The target is a glutaredoxin domain-containing protein from Ascomycota, with this sequence: MSAVKTKVESIIADHCVVVFSKSYCSYSRASKALLTELGIPFFALELDQIEDGAAIQYALQDITRQRTVPNIFIGKKHIGGNSDLQARKAELPALLRAAEALKANA

The starting design was a 64-residue minibinder: QEELEMNEEEEEAFLRFFRRVLRRGRRSGSPGEVRADLEANFDPEEWPQLRRVLRRRLRRLRRQ

Here is the predicted structure of the unmutated complex.
Amino acid sequence: MSAVKTKVESIIADHCVVVFSKSYCSYSRASKALLTELGIPFFALELDQIEDGAAIQYALQDITRQRTVPNIFIGKKHIGGNSDLQARKAELPALLRAAEALKANA
Amino acid sequence: QEELEMNEEEEEAFLRFFRRVLRRGRRSGSPGEVRADLEANFDPEEWPQLRRVLRRRLRRLRRQ
């Protein structure tokens, strides 16, 4: 557990925008499409295509209390799922800028 | 919003993953463990859409 949780925390820290995803999930696709539309680069991890995907999803549930994908982080902050991302569309460029500033100071 | 449909590639990816989870559950030989694996790997909110894909696929397999 701690190794997988450490892996998840490293991924969240290493990228300004992270989408934990499944390759078949239409809502994950919608989140990626919104980010792409806004020109926001992101790192996506397809949990259905990796061996430790279930363990990662369990770790995410423990960290965030959200078991569903997409599970989205910007600047280490948990945004939530697709509906949460869509609802904050107007804020996303500012959230990215803040995330970039945080990474530059680290 | 609520009606985002899986495209053909997504349906194939779903079926590959679904079969993988089932195969893992069968190795344990317990129906309870199969159910637990399904619940761990598939979100409850996805079940209506996934059920529709499964029904459509089973109909195609029956015709073969």
């Amino acid at each position: 557990m701690s190794a997988v949780k450490t892996k998840v925390e490293s991924i969240i820290a290493d990228h300004c925008v992270v989408v934990f995803s499944k390759s078949y999930c239409s809502y994950s696709r919608a989140s990626k499409a919104l980010l792409t539309e806004l020109g926001i680069p992101f790192f996506a991890l397809e949990l259905d295509q990796i061996e430790d995907g279930a363990a990662i999803q369990y770790a995410l549930q423990d960290i965030t209390r959200q078991r569903t994908v997409p599970n989205i982080f910007i600047g280490k902050k948990h945004i939530g799922g697709n509906s949460d991302l869509q609802a904050r569309k107007a804020e996303l460029p500012a959230l990215l800028r803040a995330a970039e500033a945080l990474k530059a100071n680290a | 919003q609520e009606e985002l449909e899986m495209n053909e590639e997504e349906e194939e990816a779903f079926l590959r993953f679904f079969r993988r989870v089932l195969r893992r559950g069968r190795r344990s030989g317990s129906p309870g463990e199969v159910r637990a694996d399904l619940e761990a790997n598939f979100d409850p909110e996805e079940w209506p859409q996934l059920r529709r894909v499964l029904r459509r696929r089973l109909r195609r397999l029956r015709r073969q």

The site centered on target Y24, in a loop beside K22 and S23. It also included the target's helical residues S26, Y27, R29, Q57 and Y58, and its loop residues D48, R67 and T68. At the start, binder M6, E10, F14, F17 and E46 surrounded target Y24, while the binder's N-terminal loop ran along target S26, Y27 and R29.

Every structure and binding outcome here is a computational prediction, not a measurement. Each mutant was made from, and compared with, the best design up to that point, called the parent sequence. All substitutions were in the binder.

## Mutant 1: E5P

Binder E5, in the N-terminal loop, made a backbone hydrogen bond with target R29. Predicted affinity rose with proline, and E5P entered the parent sequence. The bond survived, and new contacts joined binder A13 to target Y24 and binder D43 to target R67. Proline restricts the backbone and may have steadied the loop in its bound shape.

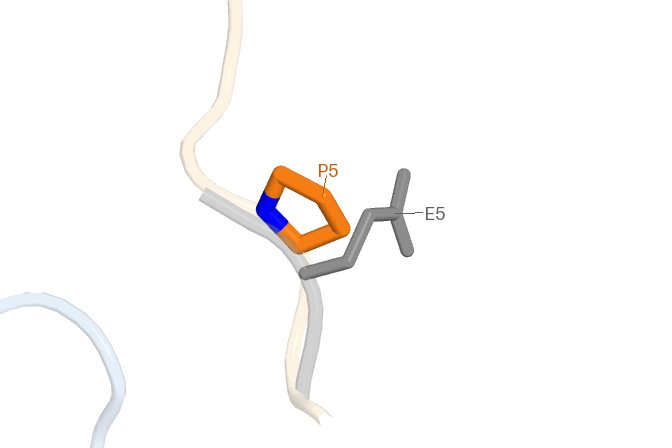
The E5P site, with the old side chain gray and the new one orange; target residues, blue in other close-ups, are too distant to appear. Each close-up shows one of several predicted models, with close polar atoms joined by dashes; a bond that most other predictions lack is treated as absent in the text.

## Mutant 2: E46N

In helix 3, binder E46 formed a salt bridge with target K22 and lay against target Y24, hydrogen-bonding to it. The calculation disfavored the substitution. N46 held no lasting contact with the target, probably because asparagine is shorter and lacks the charge that pairs with lysine.

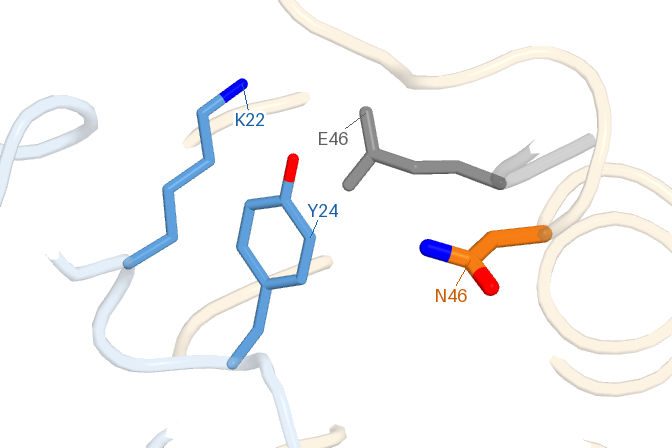
E46N beside target K22 and Y24.

## Mutant 3: P5T+E45L+Q49E

Binder P5 made the backbone bond to target R29, while binder E45 and Q49, in helix 3, grazed target T68 and S26, respectively. Predicted affinity fell. T5 and L45 kept their predecessors' contacts, but E49 made none. Binder L4 lost a backbone bond to target Y27, and binder A13 left target Y24. Removing proline may have loosened the loop, although that change was not isolated.

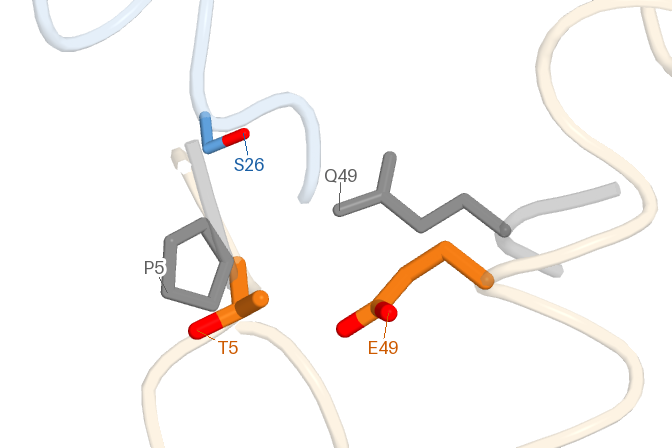
P5T and Q49E, shown with target S26.

## Mutant 4: F14M+A40R

Binder F14, in helix 1, rested on target Y24, and A40, in helix 2, only brushed target A54. The pair was favored by the calculation and carried forward. M14 stayed on target Y24, though binder F42 lost its packing there. R40 reached target Y58 and made a backbone hydrogen bond with target R67. This wider footprint may have helped, but neither substitution was tested alone.

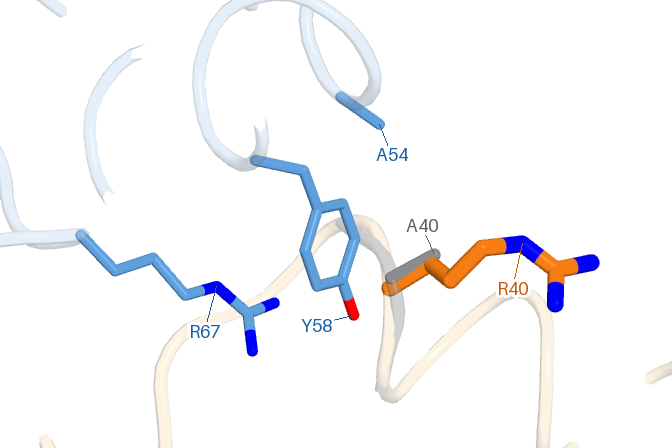
A40R with target A54, Y58 and R67.

## Mutant 5: L4I+A13N+D37E

Binder L4 lay against target S26 and Y27, with backbone bonds to both. A13, in helix 1, touched target Y24, and D37, in helix 2, had no stable partner. Predicted affinity rose, and all three substitutions joined the parent sequence. I4 retained everything except the bond to target Y27, and E37 remained unengaged. N13 kept target Y24 and added packing and a hydrogen bond with target S23. An amide suits a serine neighbor, making N13 a plausible but unproven source of the gain.

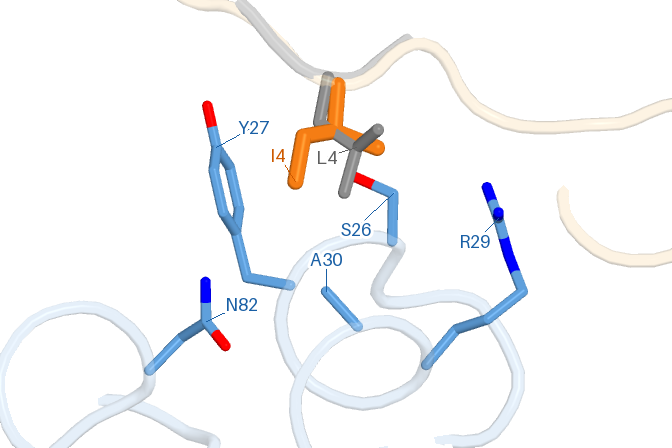
L4I among target S26, Y27, R29, A30 and N82.

## Mutant 6: E3P+E9Q+E45A

Binder E3 and E45 skimmed target Y27 and T68, respectively, and E9, in helix 1, had no persistent contact. Predicted affinity was essentially unchanged, so the parent sequence stayed. P3 remained marginal, and Q9 and A45 were free of the target. Binder E10 gained contact with target S26, and binder N13 bonded to the backbone of target S23, without evident benefit.

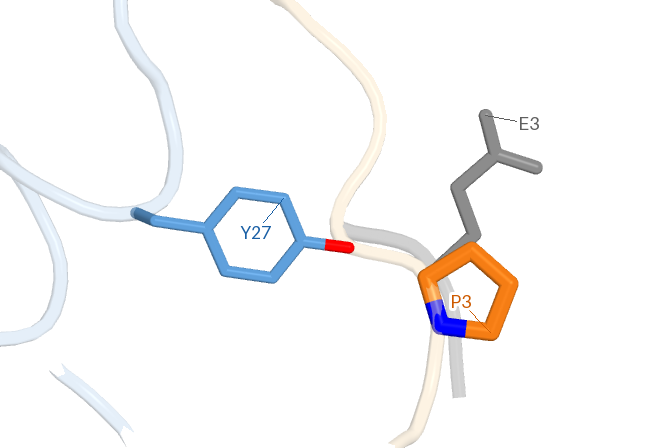
E3P near target Y27.

## Mutant 7: E3P+N7T+G32E

Binder loop residues E3 and N7 lightly touched target Y27 and R29, respectively, while G32, in helix 2, was outside the interface. The calculation showed no preference, and the substitutions were set aside. Contacts were as before, suggesting that these positions contributed little.

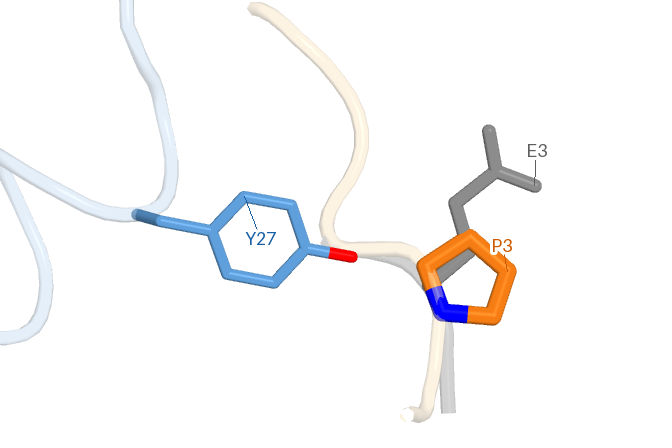
The E3P substitution of this mutant, with target Y27.

## Mutant 8: E10T+R40Q

Binder E10, in helix 1, lay against target Y24 and R29 and formed a salt bridge with the latter. Binder R40 had its backbone bond to target R67. Predicted affinity fell sharply. T10 kept only target Y24, and Q40 touched target Y58 but lost the backbone bond. Binder I4 came away from target S26 and Y27, while binder D43 gained target T68. Losing the salt bridge may have released the N-terminal loop, though R40Q could share the blame.

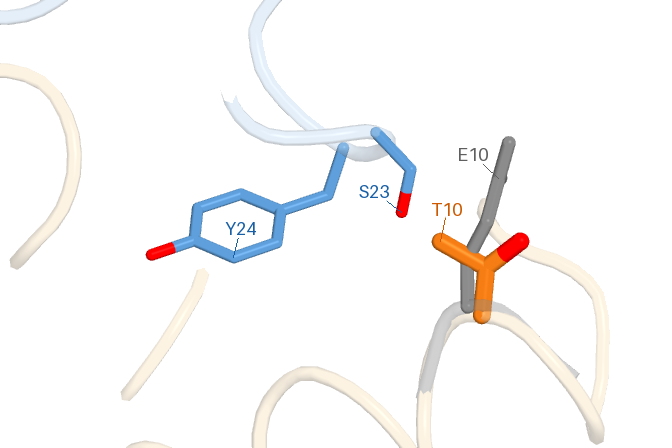
E10T with target S23 and Y24, the old binder overlaid on the new pose.

## Mutant 9: E10N+R20K+D43W

Binder E10 paired with target R29, and binder R20 hydrogen-bonded to the backbone of target D48. D43, in a binder loop, had a hydrogen bond to target Q57 and a salt bridge to target R67. This mutant was strongly disfavored by the calculation. K20 preserved its bond, but N10 touched only target Y24. W43 spread over target Q57, Y58, Q61 and R67. Target R67 lost its bond to binder R40 and formed a salt bridge with binder E45. The new contacts apparently could not replace the original charge pairs.

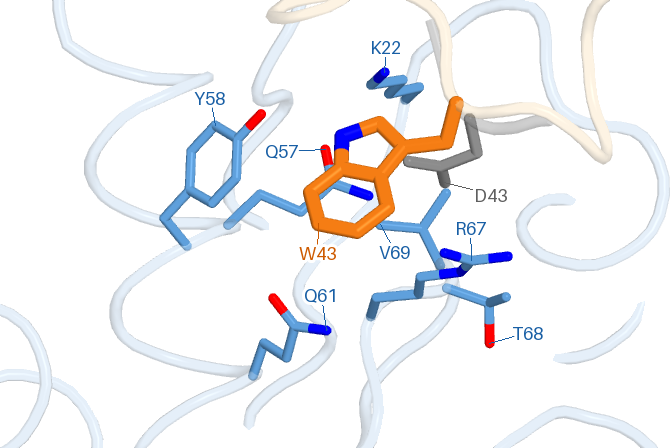
D43W with nearby target residues, including Q57, Y58, Q61 and R67.

## Mutant 10: N7T+G32E

Binder N7 just reached target R29, and binder G32 had no target partner. Predicted affinity held level, and the parent sequence was retained. T7 and E32 were similarly peripheral, which probably explains the tolerance.

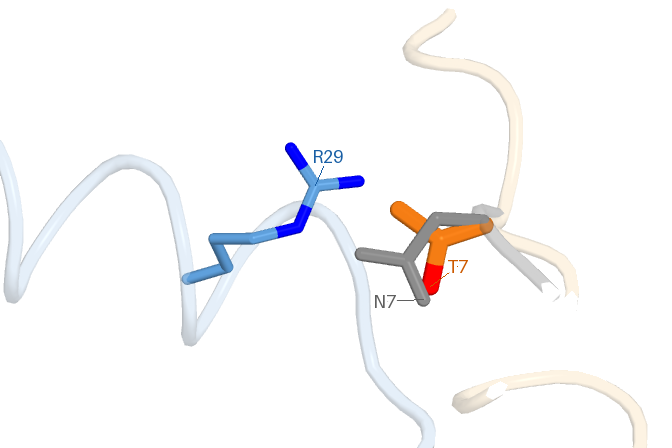
N7T next to target R29.

## Mutant 11: E3P

Binder E3 had only a glancing contact with target Y27. Alone, proline was neither favored nor disfavored by the calculation, and it was not kept. P3 made the same faint contact, and binder R40 settled against target A54. The benefit of proline at position 5 evidently did not extend to this part of the loop.

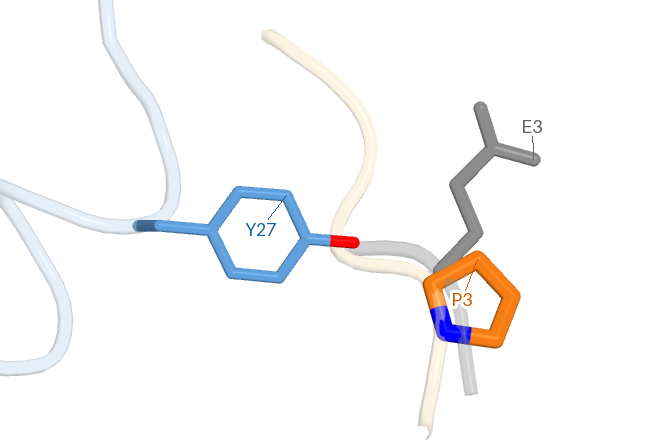
The single substitution E3P, with target Y27.

## Mutant 12: F18Y

Binder F18, in helix 1, did not consistently meet the target. There was no appreciable change in predicted affinity, and the parent sequence stood. Binder R40 gained contact with target A54, but Y18 found no target partner for its added hydroxyl.

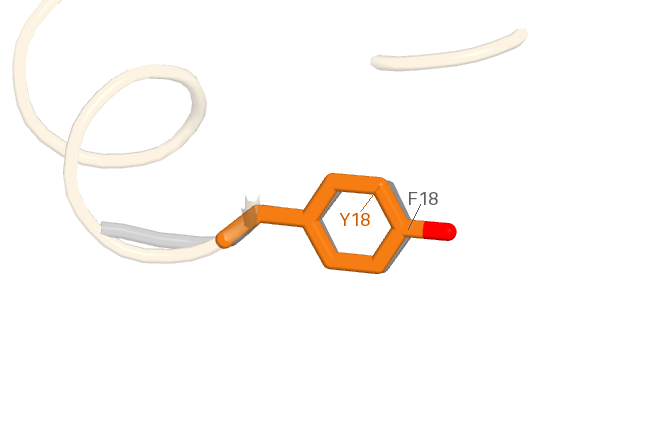
F18Y, with no target residue near enough to draw.

## Mutant 13: P5H+N7E+E46N

Binder P5 bonded through the backbone to target R29, which binder N7 grazed, and binder E46 held target K22 and Y24. The calculation heavily disfavored the combination. H5 kept the backbone bond and E7 gained packing and a salt bridge with target R29, but N46 only brushed target Y24. The new charge pair seemingly could not offset the loss of E46, perhaps compounded by losing proline.

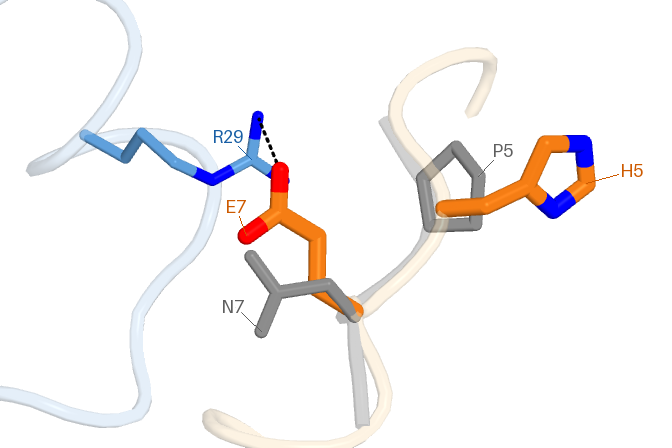
P5H and N7E beside target R29.

## Mutant 14: R52K

Binder R52, in helix 3, had no regular contact with the target. Predicted affinity stayed about the same, and arginine was retained. K52 was equally uninvolved, and a charge-preserving exchange outside the interface would be expected to matter little.

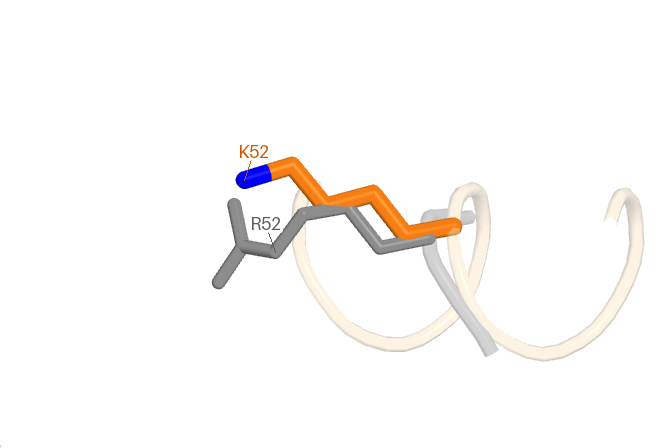
R52K, with no target residue in drawing range.

## Mutant 15: I4V

Binder I4 sat against target S26 and Y27, with a backbone bond to the serine. The calculation was indifferent to valine, so isoleucine stayed. V4 reproduced those contacts, and binder E10 added one with target S26. The smaller branched side chain appeared sufficient.

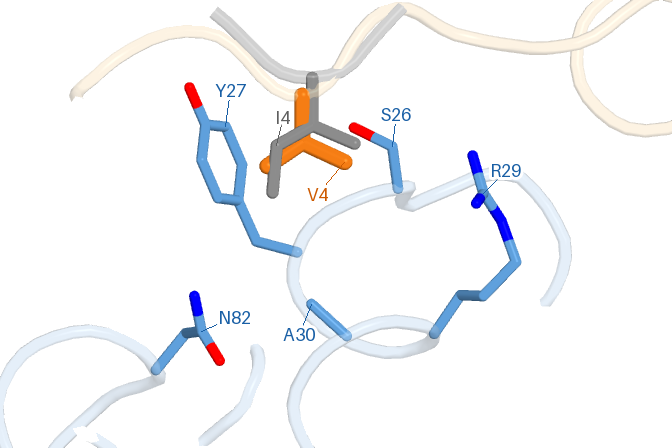
I4V among target S26, Y27, R29, A30 and N82.

## Mutant 16: E3W+N13H+F17N

Binder E3 skimmed target Y27, binder N13 engaged target S23 and Y24, and F17, in helix 1, leaned on target Y24 and D48. A large fall in predicted affinity followed. Yet all those contacts persisted, and H13 added a bond to the backbone of target S23. The contacts do not explain this result.

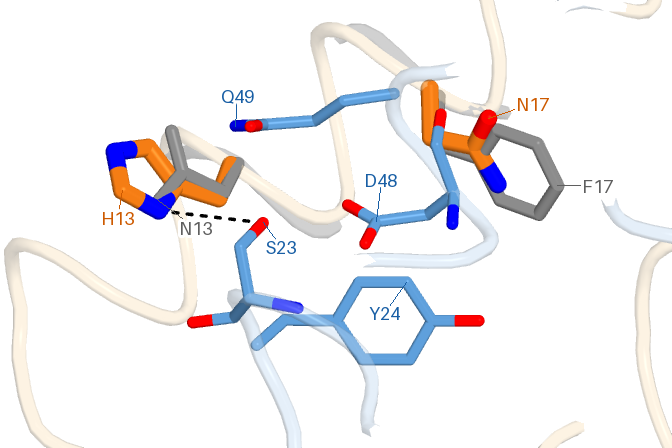
N13H and F17N with target S23, Y24, D48 and Q49.

## Mutant 17: F42D+E46L

Binder loop residue F42 lightly touched target Y24 and R67, while binder E46 bonded to target K22 and Y24. Predicted affinity fell steeply. L46 still lay against target Y24 but made neither polar interaction, and D42 only grazed target R67. That arginine lost its contacts with binder R40 and D43, although binder E10 and N13 gained contacts elsewhere. Hydrophobic packing probably could not replace the carboxylate at position 46, but F42D may also have hurt.

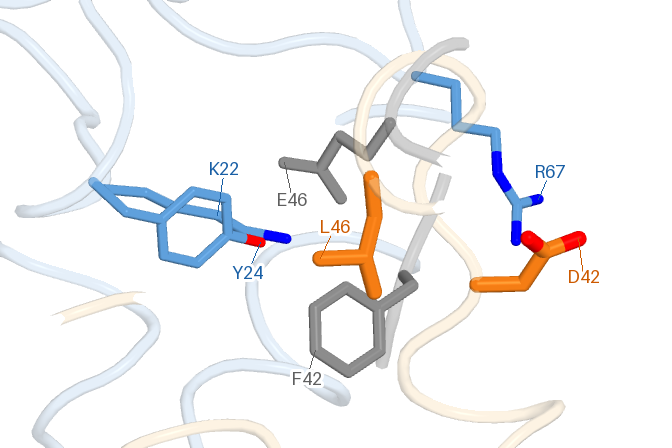
E46L and F42D with target K22, Y24 and R67.

## Mutant 18: N7T+F17A

Binder N7 was at the fringe of target R29, and binder F17 contacted target Y24 and D48. Predicted affinity hardly moved, leaving the parent sequence in place. T7 stayed marginal, and A17 kept only target Y24. Binder R20 gained a salt bridge with target D48 and contact with target Q49, while binder N13 bonded to the backbone of target S23. These additions may have compensated for the missing ring.

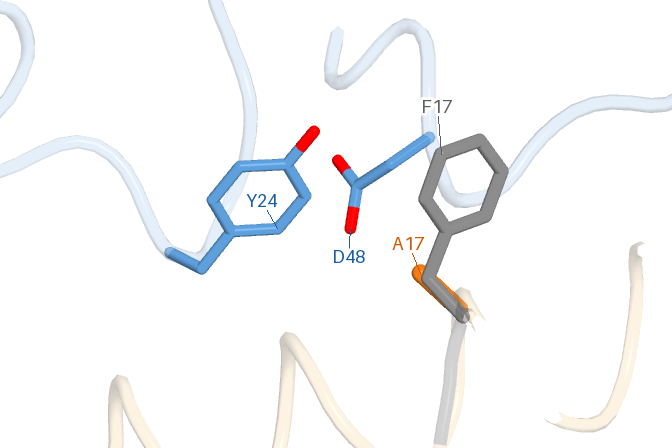
F17A beside target Y24 and D48.

## Mutant 19: E10I

Binder E10 touched target Y24 and formed its salt bridge with target R29. Isoleucine was disfavored by the calculation. I10 touched both residues but could not pair with the charge, and binder I4 lost its hold on target S26 and Y27. This single substitution suggests that position 10 needed charge as well as packing, consistent with the threonine and asparagine mutants.

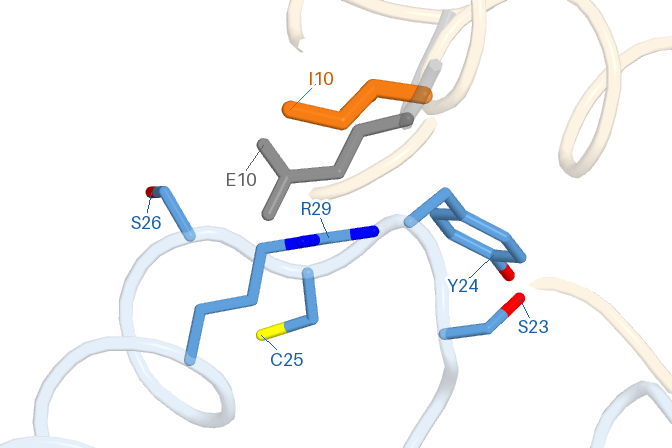
E10I with target S23, Y24, C25, S26 and R29.

## What the predictions favor

The best design was mutant 5, carrying L4I+E5P+A13N+F14M+D37E+A40R relative to the start. Its predicted affinity was far higher than the starting design's, and its interface was modelled with confidence.

Its sequence was: QEEIPMNEEEEENMLRFFRRVLRRGRRSGSPGEVRAELERNFDPEEWPQLRRVLRRRLRRLRRQ

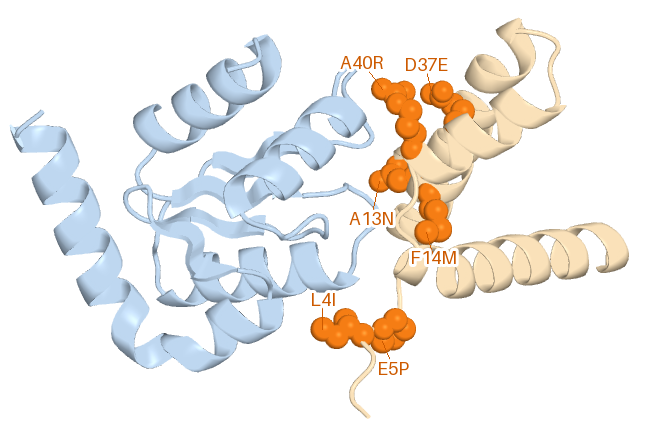
The final complex, with the target pale blue, the binder pale orange and side chains that differ from the start as orange spheres.

The predictions favor a binder that surrounds target Y24 and places carboxylates against the nearby basic residues. Binder M6, N13, M14 and F17 lined the tyrosine, while E10 and E46 touched it and paired with target R29 and K22, respectively. These glutamates have the clearest support, since replacing either alone lowered predicted affinity. Binder D43 paired similarly with target R67, though it was never changed in isolation.

In the binder's N-terminal loop, the predictions favor proline at position 5 and accept isoleucine or valine at position 4. Asparagine at 13, facing target S23, methionine at 14 and arginine at 40 were favored only within combinations. Backbone bonds from binder E39 and R40 to target R67, binder N41 to target K22 and binder R20 to target D48 completed the interface.

Binder positions 3, 7, 9, 18, 32, 45 and 52 each tolerated a change without predicted gain, and position 17 accepted alanine. Above all, the predictions argue against trading the central acidic side chains for neutral or hydrophobic ones, even when the replacement still touches the target.